# Editing a nanobody against acyl carrier protein

The target is acyl carrier protein.

Target sequence: MVFEKVKEIIVDQLGVDEEEITLETTFEDLGVDSLDLFQIVIEIEESFNIKIENAEDIKSVKDAVEFIEAQK

Starting nanobody binder, numbered sequentially along its chain: QLQLVESGGGLVQAGGSMRLSCAASGTLDDYWMGWHRQAPGKQRELVAKISSKYTVYDDSVKGRFTISRDNTKNTVYLQMNSLKVEDTAVYYCAATTIYEDEFKYWGQGTQVTVSS

Here is the predicted structure of the unmutated complex.
Amino acid sequence: MVFEKVKEIIVDQLGVDEEEITLETTFEDLGVDSLDLFQIVIEIEESFNIKIENAEDIKSVKDAVEFIEAQK
Amino acid sequence: QLQLVESGGGLVQAGGSMRLSCAASGTLDDYWMGWHRQAPGKQRELVAKISSKYTVYDDSVKGRFTISRDNTKNTVYLQMNSLKVEDTAVYYCAATTIYEDEFKYWGQGTQVTVSS
Repeated sequence: MVFEKVKEIIVDQLGVDEEEITLETTFEDLGVDSLDLFQIVIEIEESFNIKIENAEDIKSVKDAVEFIEAQK
Repeated sequence: QLQLVESGGGLVQAGGSMRLSCAASGTLDDYWMGWHRQAPGKQRELVAKISSKYTVYDDSVKGRFTISRDNTKNTVYLQMNSLKVEDTAVYYCAATTIYEDEFKYWGQGTQVTVSS
């Protein structure tokens, strides 16, 4: 599932507990700086073979999942 | 338990237009709403889908079909222009949550027949 893969990427990048991550979780809630966000975006692009040109529009896990599902 | 009811199908001449409607029994929030079609002897295929932020079209209908939604009426529309004989199919309204990978809720279907 797209959500589970996105969650794995965030957990691997940030080292947070996966229980902290829901679809409503924002990157601001996780305390993500811009470097961490860029790395998460790169990992998403590689994992799903997609290009994210407007990363500023992706503020939550739900935003990421919805964007990825729109590319299929 | 979202229930979907299609309407608006029928017979139309090639080059003509038709609008399909899909009334949902509840809010469209957090759903992908989609139109699929199935021609005789073929597999059901996605035609278009819409979320709160995105629209997606199959290449065969881009520029001819427009999906839209009215959240105050919980209704999704498919405007079909420049219809071709190969657009003949049963058209299904479908829904899935944005958390799921596959459409789970389906309407009964409405026949669209394009005559030459």

All structures and binding outcomes here are computed, and none is measured.

## The CDR loops and their target partners

Binder Ile98, in CDR3, rests against target Lys62. Is changing Ile98 to Asp bad news for binding?

Prediction: Yes, it is bad news compared with the starting design. The mutant has no reliable modelled pose. Aspartate might seem a natural partner for lysine, but this spot probably needs a nonpolar group against the lysine's hydrocarbon stem.

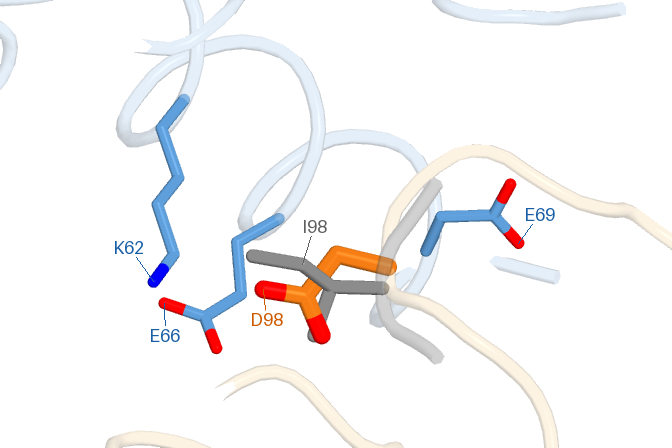
Binder Ile98 to Asp, with the old side chain gray, the new one orange, and target Lys62, Glu66 and Glu69 blue. In every panel, a dashed line is a polar contact in that particular model; the description keeps to bonds found in a majority of the models.

Binder Trp32 lies against target Glu69 and Ala70 and hydrogen-bonds to that glutamate, while binder Tyr99 touches target Leu23. What is the expected effect of Trp32 to Leu together with Tyr99 to Gln?

Prediction: The pair is expected to diminish binding. No trustworthy arrangement of the complex emerges. Removing two aromatic side chains probably costs contact surface, though neither edit can be blamed individually.

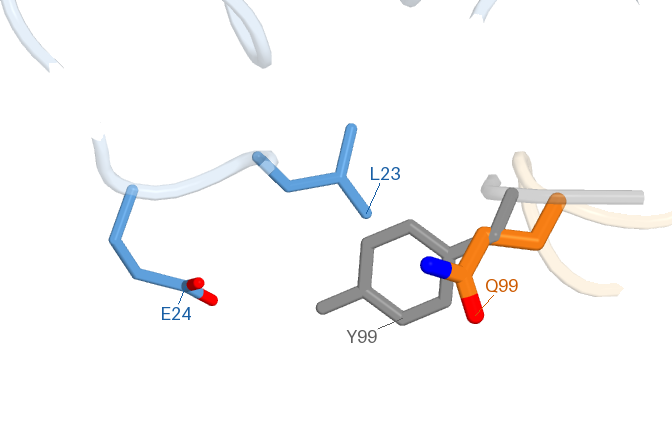
Binder Tyr99 to Gln, beside target Leu23 and Glu24.

Binder Asp101 touches target Met1 and sits near the like charge of target Glu69. Say we change Asp101 to Lys: gain, loss, or no real change in binding?

Prediction: Loss. Reversing the charge looks attractive, yet the binder's placement becomes uncertain. Target Lys72 is also nearby, so the edit may simply exchange one repulsion for another.

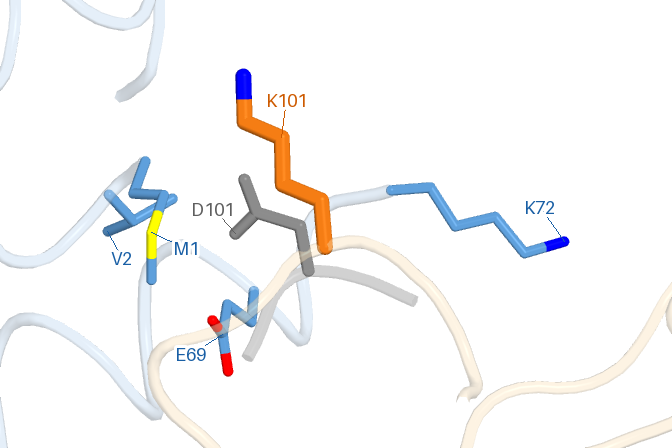
Binder Asp101 to Lys, with target Met1, Val2, Glu69 and Lys72.

In CDR2, binder Tyr54 covers the target's helical residues Glu66, Phe67 and Ala70. Would a Tyr54 to Met mutant outcompete the starting design?

Prediction: No, plausibly it would lose. With no dependable pose to inspect, a reasonable guess is that flexible methionine cannot replace a broad, rigid ring lying on the helix.

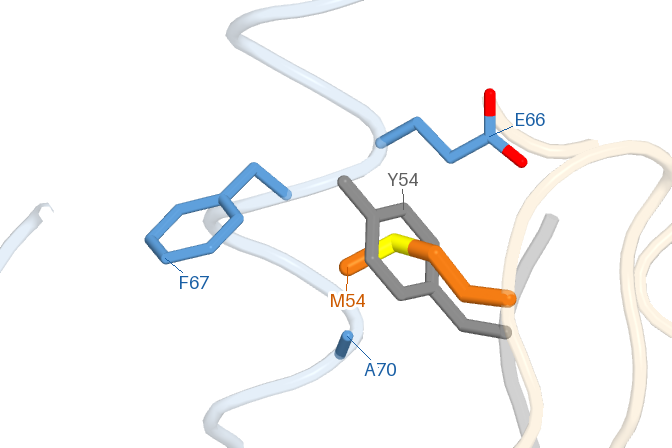
Binder Tyr54 to Met, with target Glu66, Phe67 and Ala70.

Binder Ser51 touches and hydrogen-bonds to target Glu66, and binder Asp101 meets target Met1 near target Glu69. Could Ser51 to Ala plus Asp101 to Glu weaken the interaction?

Prediction: Unlikely; it should stay similar. Ala51 still touches target Glu66 but cannot form the hydrogen bond. The longer Glu101 hydrogen-bonds to the backbone of target Val2 and makes a salt bridge with target Lys72. Gains and losses may cancel, and neither edit is kept.

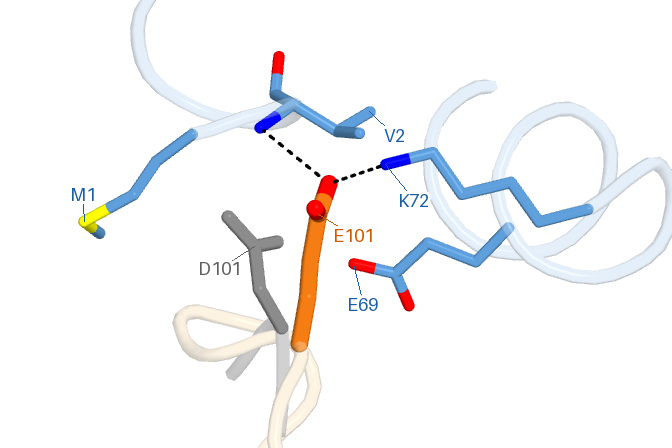
Binder Asp101 to Glu, with target Met1, Val2, Glu69 and Lys72.

In CDR1, binder Trp32 spans target Glu69 and Ala70 and hydrogen-bonds to the former. Is a Trp32 to Tyr mutant worth synthesizing for tighter binding?

Prediction: No, it probably binds worse. The mutant finds no convincing position on the target. Being aromatic is apparently not enough: tryptophan's larger ring system may be needed to cover the surface and place a hydrogen-bond donor at once.

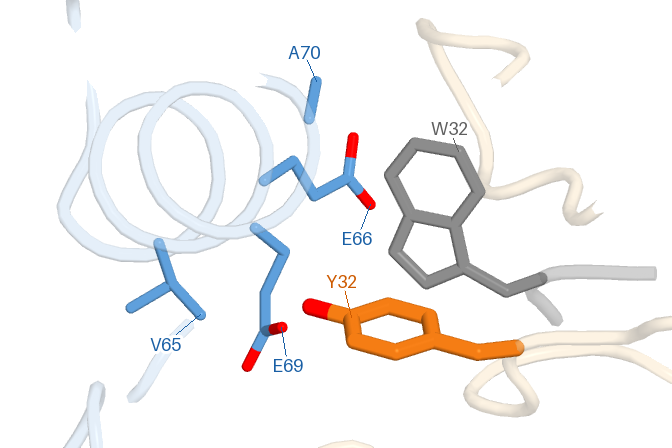
Binder Trp32 to Tyr, with target Val65, Glu66, Glu69 and Ala70.

## Along CDR3

The best design so far is still the starting one, whose Ile98 contacts target Lys62. Is changing Ile98 to Leu bad news for binding?

Prediction: No, it is good news, and Leu98 is carried forward. Leucine reaches target Leu23, Val65 and Glu66 as well as Lys62, and binder Asp30 also gains contact with target Leu23. Moving the side chain's branch one carbon outward seems to fit this patch better while keeping it nonpolar.

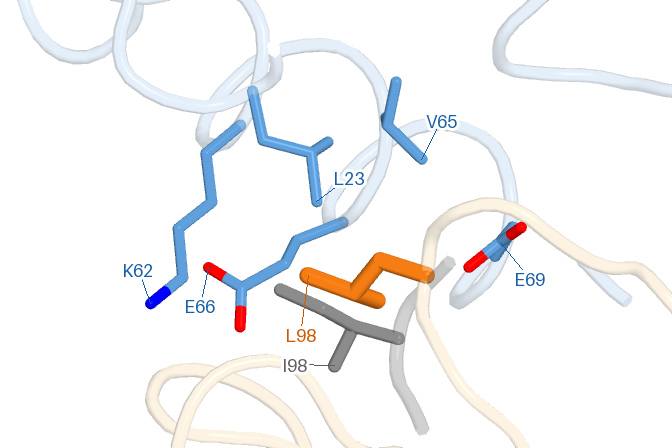
Binder Ile98 to Leu, with target Leu23, Lys62, Val65 and Glu66.

Binder Leu98 now nestles among target Leu23, Lys62, Val65 and Glu66. What effect on binding should we expect from Leu98 to Val?

Prediction: It is expected to diminish binding greatly. The complex can no longer be modelled with confidence. Valine is shorter and, like isoleucine, branches next to the backbone, so it probably cannot span the patch.

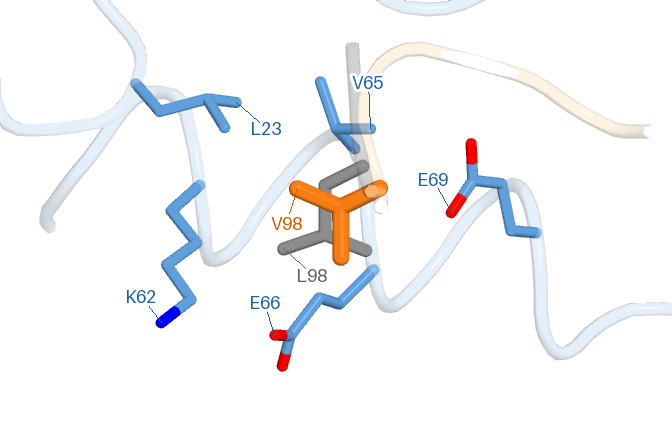
Binder Leu98 to Val, with target Leu23, Lys62, Val65 and Glu66.

Next door, binder Thr97 makes no lasting contact with the target. Suppose we change Thr97 to Ile: gain, loss, or no real change?

Prediction: Loss. Ile97 makes no lasting contact either. Binder Lys53 picks up a contact with target Glu66, but binder Leu98 loses target Leu23 and Lys62, and binder Asp30 loses target Leu23. Extra bulk at position 97 may shift the loop.

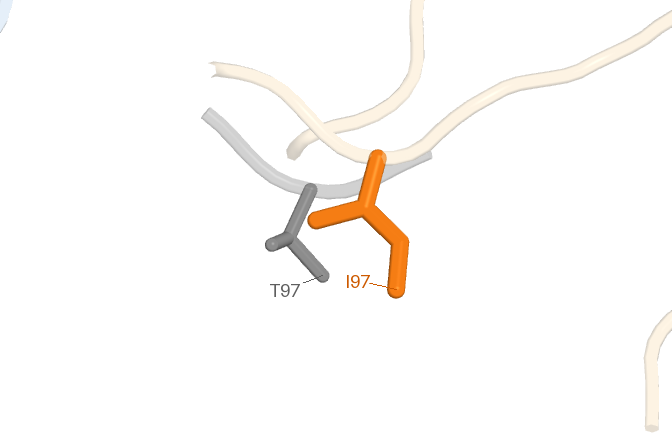
Binder Thr97 to Ile, with no target residue close enough to draw.

Binder Glu100 only grazes target Glu69. Binder Asp101, near that same glutamate, touches target Met1 and hydrogen-bonds to the backbone of target Val2. Would a mutant combining Glu100 to Val and Asp101 to Ile outcompete the best design so far?

Prediction: No, plausibly it would lose by a wide margin. Its pose is unresolved. Any relief from charge repulsion may be outweighed by losing a polar partner for the target's backbone, but the two edits cannot be separated.

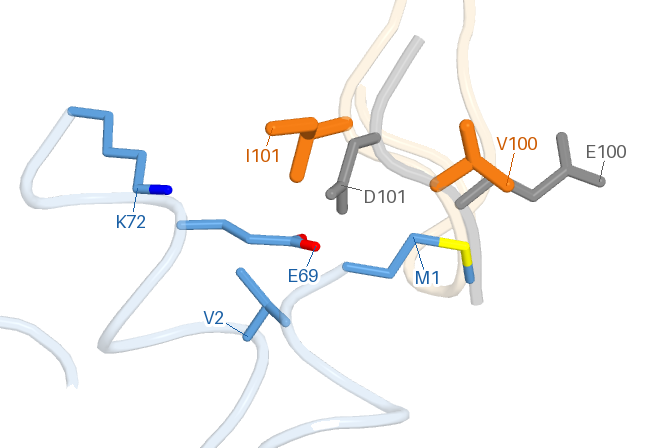
Binder Glu100 to Val and Asp101 to Ile, with target Met1, Val2, Glu69 and Lys72.

Binder Tyr99 leans on target Phe3 and Leu23 and hydrogen-bonds to the backbone of that leucine. Could Tyr99 to Phe weaken the interaction?

Prediction: Yes, it likely weakens it. Phe99 retains the ring contacts but lacks the hydroxyl, and the hydrogen bond disappears. That is the simplest explanation, although some bonds from the binder's CDR2 also rearrange.

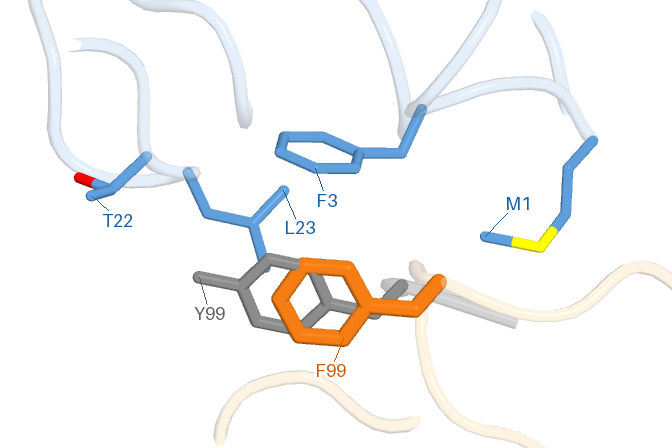
Binder Tyr99 to Phe, with target Met1, Phe3, Thr22 and Leu23.

Binder Thr97 has no stable partner on the target. If the goal is tighter binding, is a Thr97 to Ser mutant worth making?

Prediction: Yes, it is likely worth it, and Ser97 joins Leu98 in the best design so far. Serine has no stable partner either, and a backbone hydrogen bond to target Glu66 merely passes from binder Ser52 to binder Lys53. The contacts do not explain the gain. Since isoleucine fares worse here, a small residue may let the loop settle better.

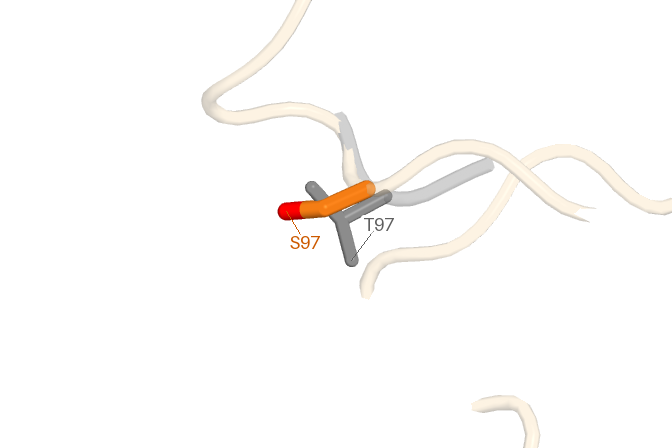
Binder Thr97 to Ser, with no target residue close enough to draw.

Binder Leu98 touches target Lys62 along with Leu23, Val65 and Glu66. Would changing Leu98 to Glu be bad news for binding?

Prediction: Yes, very bad news. No credible bound arrangement is found. Glutamate could in principle pair with the lysine, but it probably pays heavily for placing a charge beside nonpolar residues and target Glu66, echoing the aspartate result.

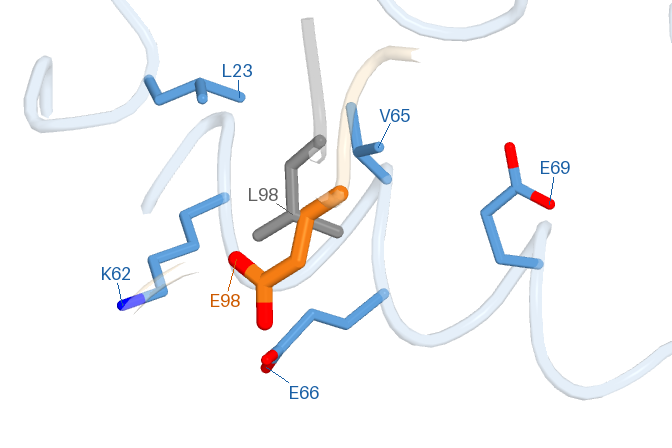
Binder Leu98 to Glu, with target Leu23, Lys62, Val65 and Glu66.

## CDR2 and the target helix

Binder Ser51 sits against target Glu66 and hydrogen-bonds to it. What is the expected effect of Ser51 to Asn?

Prediction: It is expected to diminish binding. Asn51 keeps the contact without the hydrogen bond, and the backbone bond to target Glu66 moves from binder Lys53 back to Ser52. Alanine also lacks serine's bond yet is tolerated alongside Glu101, so asparagine's size may be the greater problem.

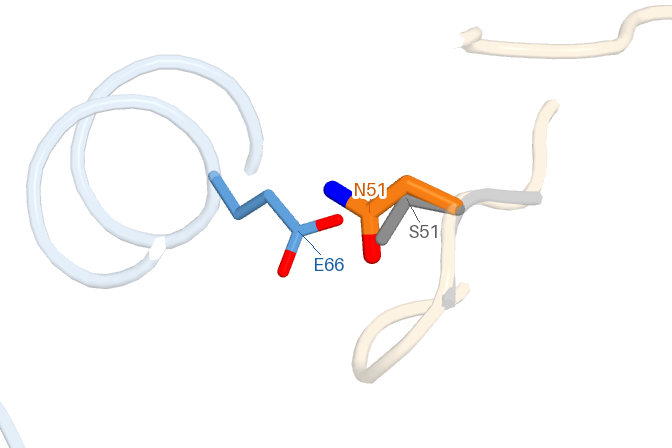
Binder Ser51 to Asn, beside target Glu66.

Binder Lys53 forms a salt bridge with target Asp63, and its backbone hydrogen-bonds to target Glu66. Say we change Lys53 to Ser: gain, loss, or no real change?

Prediction: No real change, so Lys53 stays. The salt bridge goes, Ser53 hydrogen-bonds to target Glu66, and binder Ser51 loses its own bond there. The bridge may contribute little, as is common for ion pairs exposed to water, or the new bond may compensate.

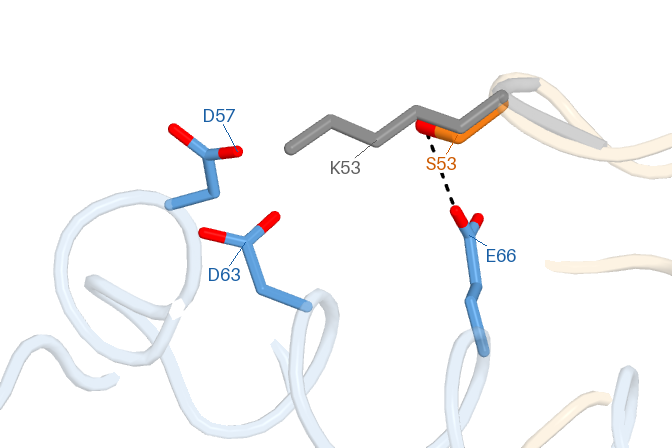
Binder Lys53 to Ser, with target Asp57, Asp63 and Glu66.

Binder Ser51 offers its hydroxyl to target Glu66. Would a Ser51 to Tyr mutant outcompete the best design so far?

Prediction: No, plausibly it would lose badly. The binder cannot be placed reliably. Tyrosine carries its hydroxyl on a large ring, and the trend from alanine through asparagine to tyrosine suggests there is little room here.

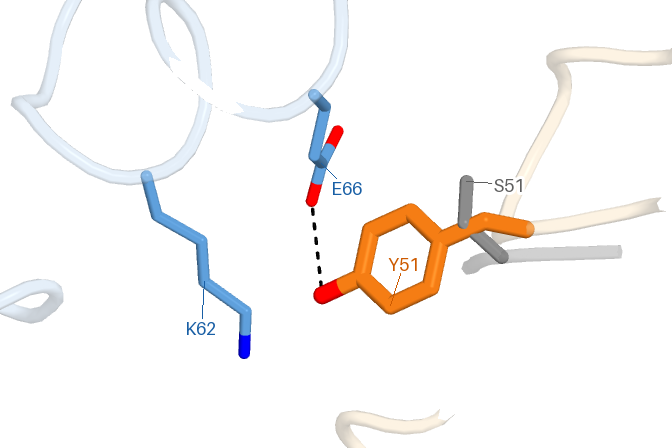
Binder Ser51 to Tyr, with target Lys62 and Glu66.

## CDR1 and CDR3

Binder Asp30 forms a salt bridge with target Lys62, touches target Leu23 and lies near the like charge of target Glu24. Binder Tyr99 contacts target Phe3 and Leu23, bonding to the latter's backbone. Could Asp30 to Glu with Tyr99 to Pro weaken the interaction?

Prediction: Yes, it likely weakens it severely. Glu30 keeps only the salt bridge. Pro99 touches target Met1, Phe3 and Leu23 but makes no hydrogen bond. Bonds from binder Lys53 to target Glu66 and from binder Asp101 to target Met1 also vanish. Proline may distort CDR3, though either edit could contribute.

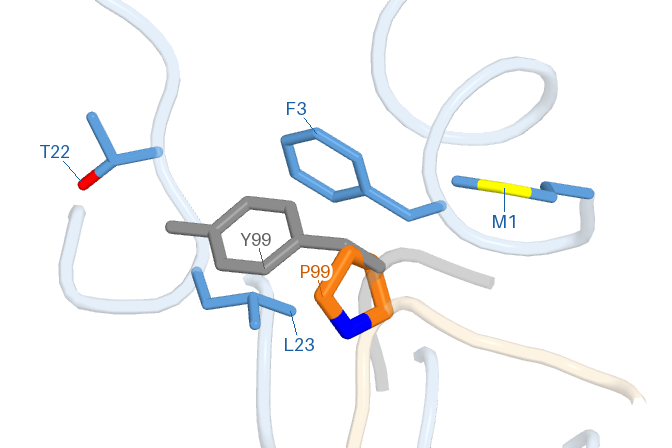
Binder Tyr99 to Pro, with target Met1, Phe3, Thr22 and Leu23.

Binder Thr96 and Phe103 flank the contacting stretch of CDR3, and neither consistently touches the target. Is a mutant with Thr96 to Val and Phe103 to Trp worth synthesizing for tighter binding?

Prediction: Yes, it is likely worth it, and both edits are kept. Neither new residue consistently touches the target, so contacts offer no explanation. The pair might support the loop's shape, but the share of each edit is unknown.

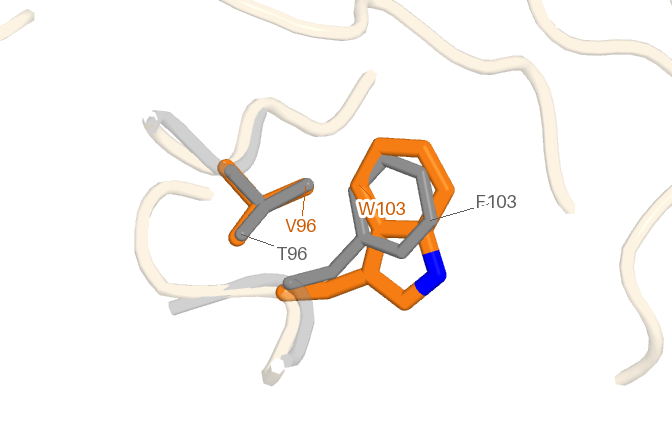
Binder Thr96 to Val and Phe103 to Trp, with no target residue close enough to draw.

## The whole interface

The best design overall carries Thr96 to Val, Thr97 to Ser, Ile98 to Leu and Phe103 to Trp, all in CDR3. It is predicted to bind far better than the starting design, and its interface is modelled with confidence.

Final sequence: QLQLVESGGGLVQAGGSMRLSCAASGTLDDYWMGWHRQAPGKQRELVAKISSKYTVYDDSVKGRFTISRDNTKNTVYLQMNSLKVEDTAVYYCAAVSLYEDEWKYWGQGTQVTVSS

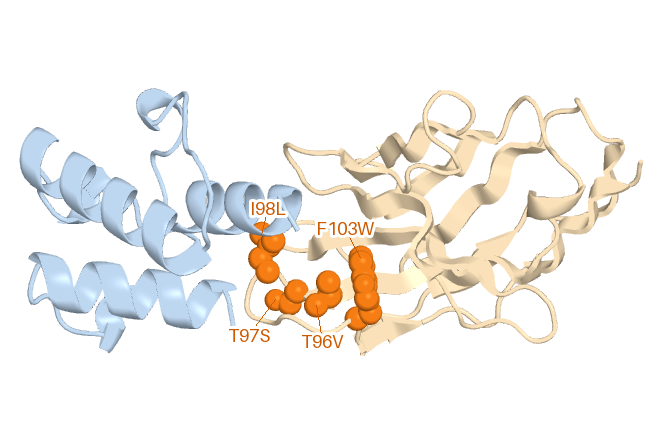
The whole final complex, with the target pale blue, the binder pale orange and side chains that differ from the start as orange spheres.

The predictions favor leucine at binder position 98, fitted against target Leu23, Lys62, Val65 and Glu66. They also favor three aromatic binder residues: Trp32 bonding to target Glu69, Tyr54 lying on target Glu66, Phe67 and Ala70, and Tyr99 meeting target Phe3 and the backbone of target Leu23.

Around these, the preferred binder keeps a small residue at 51 beside target Glu66, an acidic one at 101 near target Met1 and Val2, and Asp30 paired with target Lys62. Binder position 53 accepts lysine or serine. Residues without lasting target contacts matter too, with serine preferred at 97 and Val96 and Trp103 preferred as a pair.

The predictions argue against acids or branching next to the backbone at binder position 98, added bulk at 51 or 97, lysine at 101, replacing the rings at 32 and 54, and removing the hydroxyl at 99.